Minibinder designs against the methyltransferase UbiE

The binder covered one face of a helix near the N-terminus of UbiE, a C-methyltransferase of ubiquinone and menaquinone biosynthesis. This face runs from leucine, alanine and valine side chains to a cluster of phenylalanines, with polar and charged residues alongside. The 72-residue binder met it with a helix and a four-stranded sheet. None of these designs was made or assayed, so all structures and outcomes are predictions.

Target sequence: MEEPDSELKFHANALVSKFRDFFFPRRKILEEAGIKPGFKVLDYGCGSGSYIPDASEMVGSSGKVYALDINPTAIEMVKSLASIRQLRNIETILTDYNTGLPRDSLDIILFYDTFHSLKEPQLAMKEFHRILKPDGILSFRDSYMKEEEIMEGVTRKRLFKLKKKGKRTYFFKKDQI

Starting binder: GDREFVVRLRPDARRVGVAEIKRQMETRVRRLQAANPGFRLELDQLGPARFRLSVFLRHGREPLRTMIILLA

Each design was built on the best one so far, called the template. All changes were in the binder.

The first design carried R65F, in strand 4, where the arginine lay against target A12, N13 and V16 and hydrogen-bonded to N13. It was a poorer predicted binder, with no reliable pose. Phenylalanine cannot make that hydrogen bond, which may account for the loss.

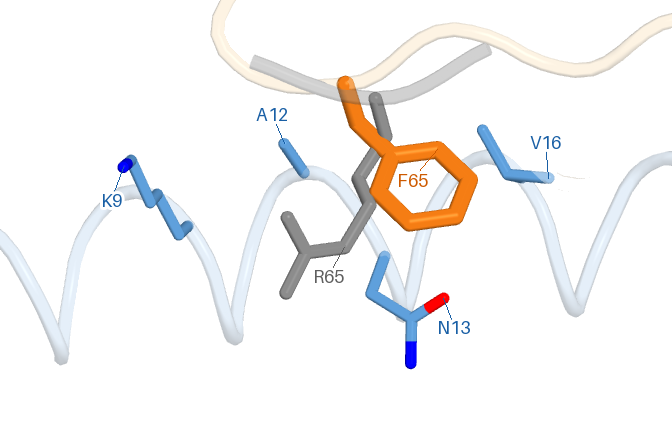
R65F beside target K9, A12, N13 and V16, with the old side chain gray, the new one orange and target residues blue. Here and below, any dashes link polar atoms that lie close in one sampled model; only those that persist from model to model count as bonds in the text.

Q24N and L57K came together. Q24, on the binder helix, touched target F23, and L57, in strand 3, touched target L8. The modelled interface was about as good as before, and the template stayed. Both new side chains only grazed their partners, suggesting that neither original contact was critical.

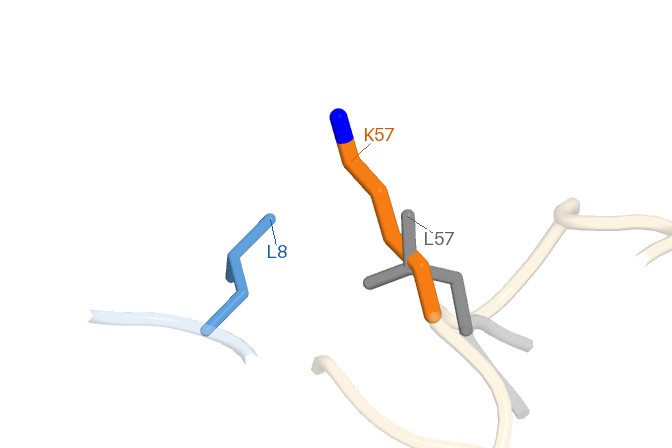
L57K beside target L8.

Q24W put a large ring in place of the glutamine next to target F23. Predicted binding was essentially unchanged, and the change was not kept. The tryptophan reached both target F22 and F23, but binder R28 lost target F23 and the strand 1 contacts shifted, so gains and losses may have cancelled.

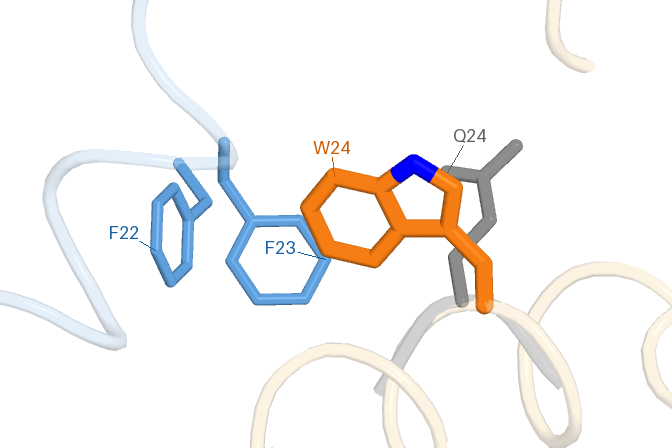
Q24W with target F22 and F23, the old binder laid onto the new pose.

V55N altered a strand 3 valine that rested on target A12 and L15. This design was expected to be a weaker binder and could not be placed with confidence. An amide there would probably have to shed water without finding hydrogen-bond partners among these nonpolar side chains.

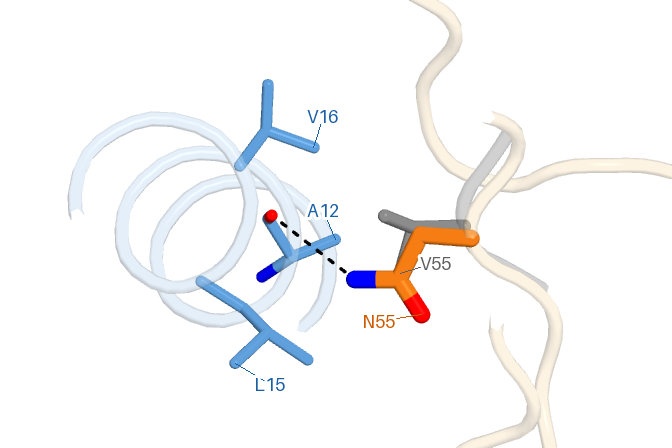
V55N with target A12, L15 and V16.

R3I changed a loop residue with no steady target contact, while M25I changed a helix residue lying against target F19 and F23. The pair gave a poorer predicted binder whose pose was uncertain. The shorter, beta-branched isoleucine may have fitted the two rings less well than flexible methionine, although the changes were not separated.

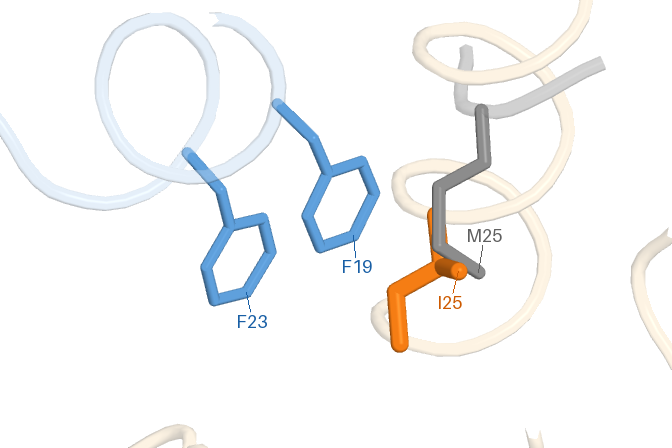
M25I with target F19 and F23.

In strand 2, F39L was combined with L41R. F39 had covered target H11 and L15, and L41 had just brushed target L15. The modelled interface deteriorated sharply, leaving no dependable pose. Removing a ring and adding a charge beside the same target leucine plausibly spoiled a hydrophobic patch, but either change could have dominated.

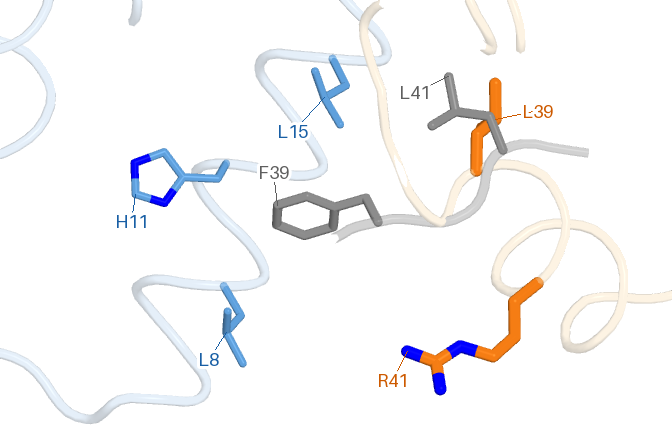
F39L and L41R laid onto the earlier pose, with target L8, H11 and L15.

R3Q and F5W involved the loop arginine again and a strand 1 phenylalanine that scarcely reached target R20. Predicted binding stayed level, and neither change was carried forward. Neither new residue held a steady contact, so the larger ring apparently found nothing to lie against.

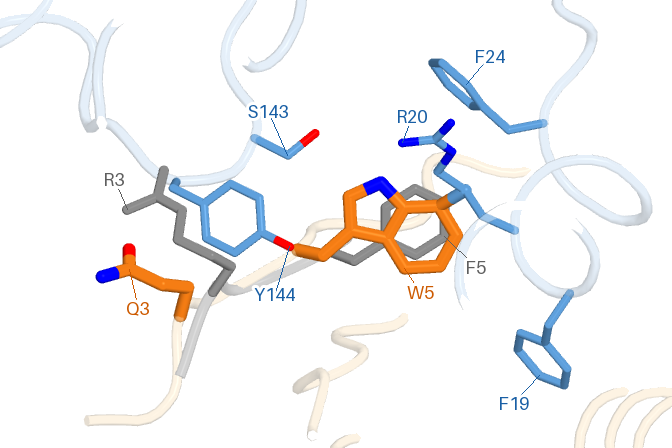
F5W and R3Q with target F19, R20, F24, S143 and Y144, the old binder laid onto the new pose.

Q24L, beside target F23, was paired with M67W, at a strand 4 methionine contacting target V16, F19 and R20. The result was expected to be a weaker binder and had no trustworthy pose. Since binder position 24 had tolerated both asparagine and tryptophan, crowding at position 67 was the likelier cause, though unproven.

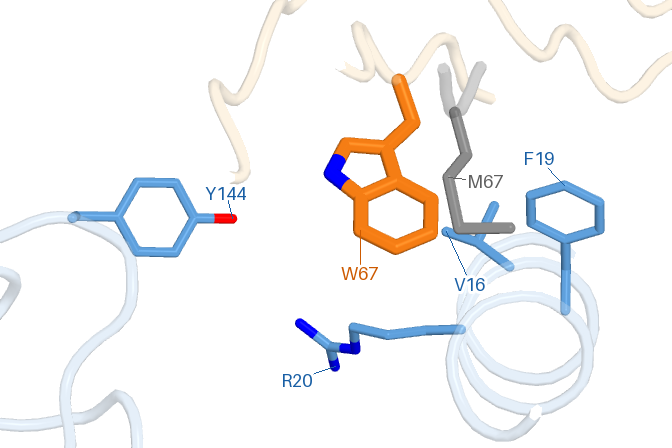
M67W with target V16, F19, R20 and Y144.

M25F replaced the helix methionine that met target F19 and F23. The modelled interface improved, and this design became the template. The phenylalanine kept the same two partners, so the gain probably came from fit: a rigid, flat ring can offer aromatic neighbors more surface than a methionine chain.

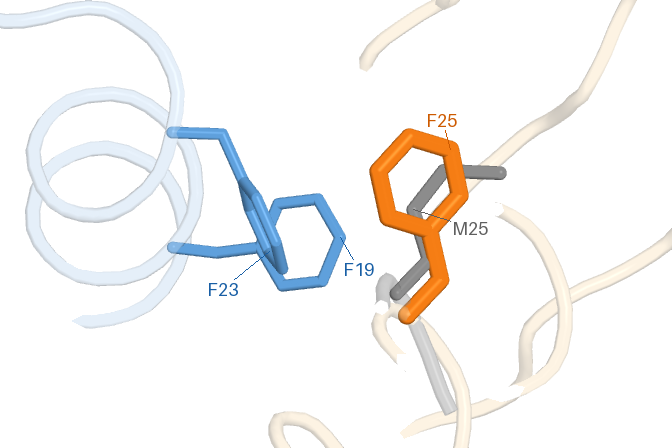
M25F with target F19 and F23.

F5M followed, at a strand 1 ring that in the new template leaned on target Y144. It gave a better predicted binder and was kept alongside M25F. The methionine lightly touched target N13, V16, S17 and R20. A flexible chain may have let the sheet settle against the target helix, but such faint contacts explain little.

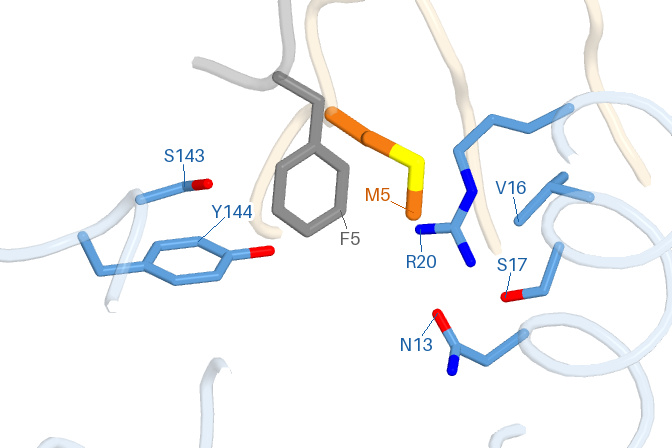
F5M with target N13, V16, S17, R20, S143 and Y144.

V7F enlarged a strand 1 valine that now contacted target R20. The modelled interface deteriorated, and the template was retained. The ring reached target R20, F23 and F24, and the backbone of binder V6 gained a hydrogen bond to target S143. These added contacts did not explain the decline.

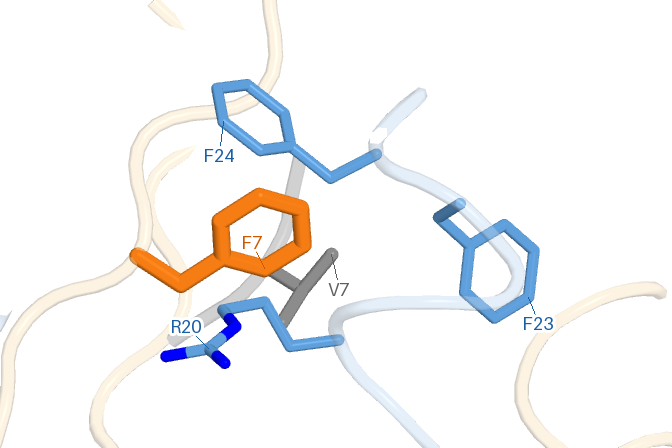
V7F with target R20, F23 and F24.

Q24F and F25H changed neighbors on the binder helix, the first touching target F23 and the second both target F19 and F23. This was a far poorer predicted binder, without a credible pose. Polar histidine probably suited the target's phenylalanines badly, though the new ring at binder position 24 may have contributed.

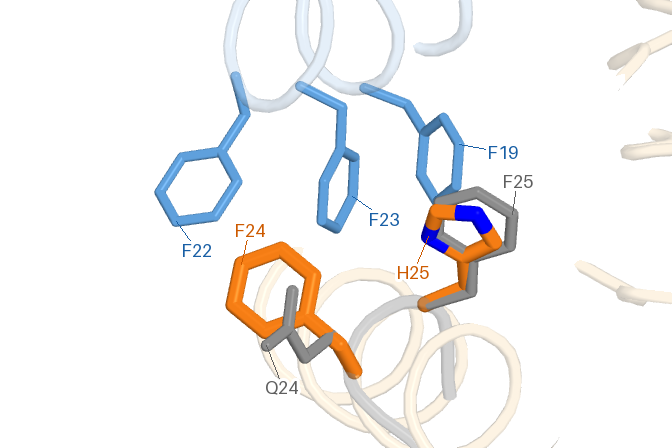
F25H and Q24F laid onto the earlier pose, with target F19, F22 and F23.

V7F was then combined with L70D. The valine lay against target R20, whereas L70, in strand 4, had no stable contact with the target. The design was expected to be a stronger binder, and both changes entered the template. Binder F7 again met target R20, F23 and F24, and binder D70 made no steady contact. Because V7F alone had set the same template back, L70D made the difference between the two designs, for reasons the contacts did not reveal. An effect on the binder's sheet or overall charge is possible, but L70D was never tried alone.

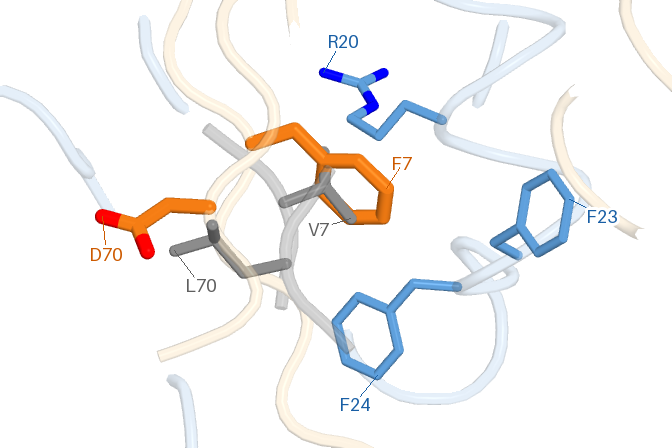
V7F and L70D with target R20, F23 and F24.

E4D shortened a loop residue that skimmed target Y144, and L53M replaced a strand 3 leucine seated on target V16 and F19. Together they made a poorer predicted binder and were dropped. Both residues kept their partners, so the contacts offered no clear cause; branched leucine may simply have filled its space better.

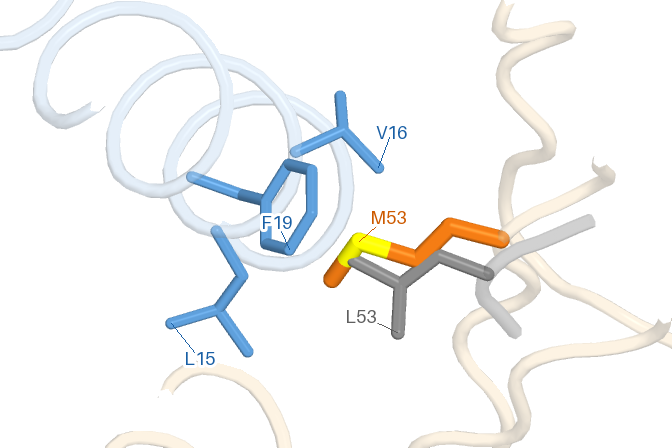
L53M with target L15, V16 and F19.

F25L and R65M replaced the ring against target F19 and F23 and the arginine hydrogen-bonded to target N13. The modelled interface deteriorated greatly. Both new side chains kept the same neighbors, but the hydrogen bond was gone, and binder L53, V55 and L64 lost contact with target V16, L15 and K9, respectively. A new salt bridge from binder R3 to target E149 and a contact from binder M5 to target Y144 did not compensate. Losing the ring, the hydrogen bond or both probably loosened the sheet's seating along the target helix.

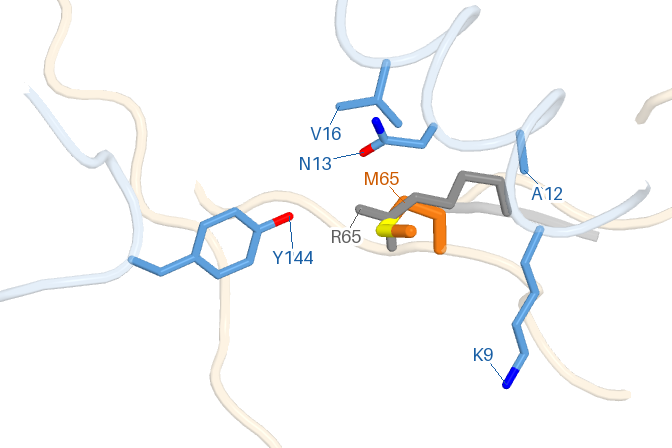
R65M with target K9, A12, N13, V16 and Y144.

N36D and I69W altered a loop asparagine on target L15 and a strand 4 isoleucine on target F19. This design was expected to be a much weaker binder. The aspartate stayed on target L15, and the tryptophan spread over target F19, R20 and F23. Meanwhile binder F7 lost target F23, binder M5 moved from target R20 to Y144, and binder L64 lost target K9. The tryptophan may have displaced its neighbors, and a charge against leucine may also have been costly.

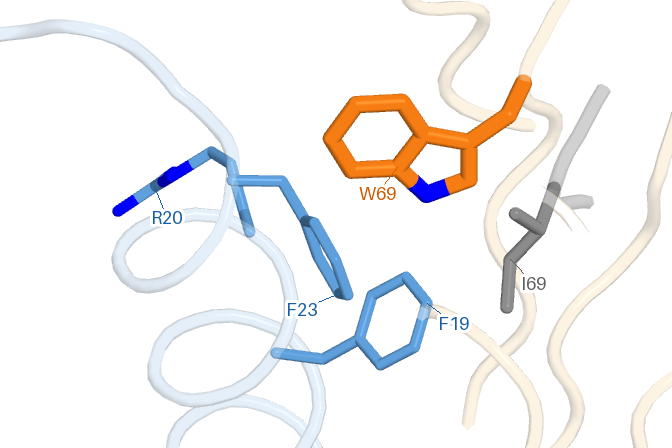
I69W with target F19, R20 and F23.

The best design overall carried F5M, V7F, M25F and L70D. It was a far better predicted binder than the start, and its interface was modelled with confidence.

Final binder: GDREMVFRLRPDARRVGVAEIKRQFETRVRRLQAANPGFRLELDQLGPARFRLSVFLRHGREPLRTMIIDLA

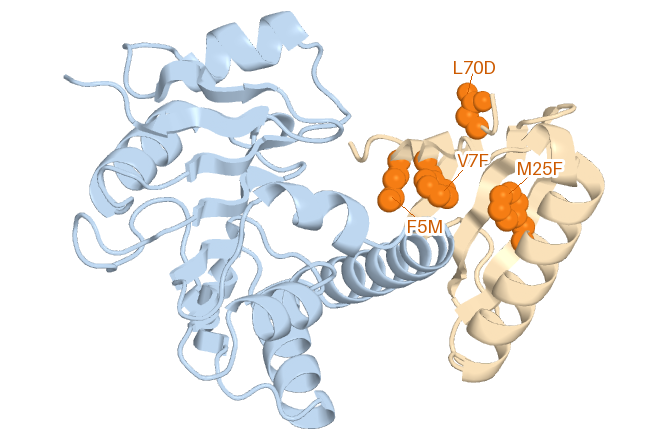
The final complex, with the target pale blue, the binder pale orange and side chains that differ from the start as orange spheres.

Taken together, the predictions favored a close, mostly hydrophobic fit along the target helix. Target F19 was its center, surrounded by binder F25, R28, V29, L32, L53, M67 and I69, while target F23 was covered by binder F7, L9, Q24, F25 and R28. Phenylalanine was the best residue tried at binder position 25. Farther along, the models favored nonpolar cover for target A12 and L15, supplied by binder V55 and F39, and an arginine at binder position 65 that could hydrogen-bond to target N13. At the binder's edge, they preferred methionine to phenylalanine at position 5, favored F7 only in company with D70, and tolerated substitutions at positions 24 and 57.

The predictions argued against adding polarity or charge next to target L15 and F19, putting tryptophan at binder position 67 or 69, and giving up the hydrogen bond to target N13, although much of that evidence came from paired changes. Touching more of the target did not by itself make a better predicted binder.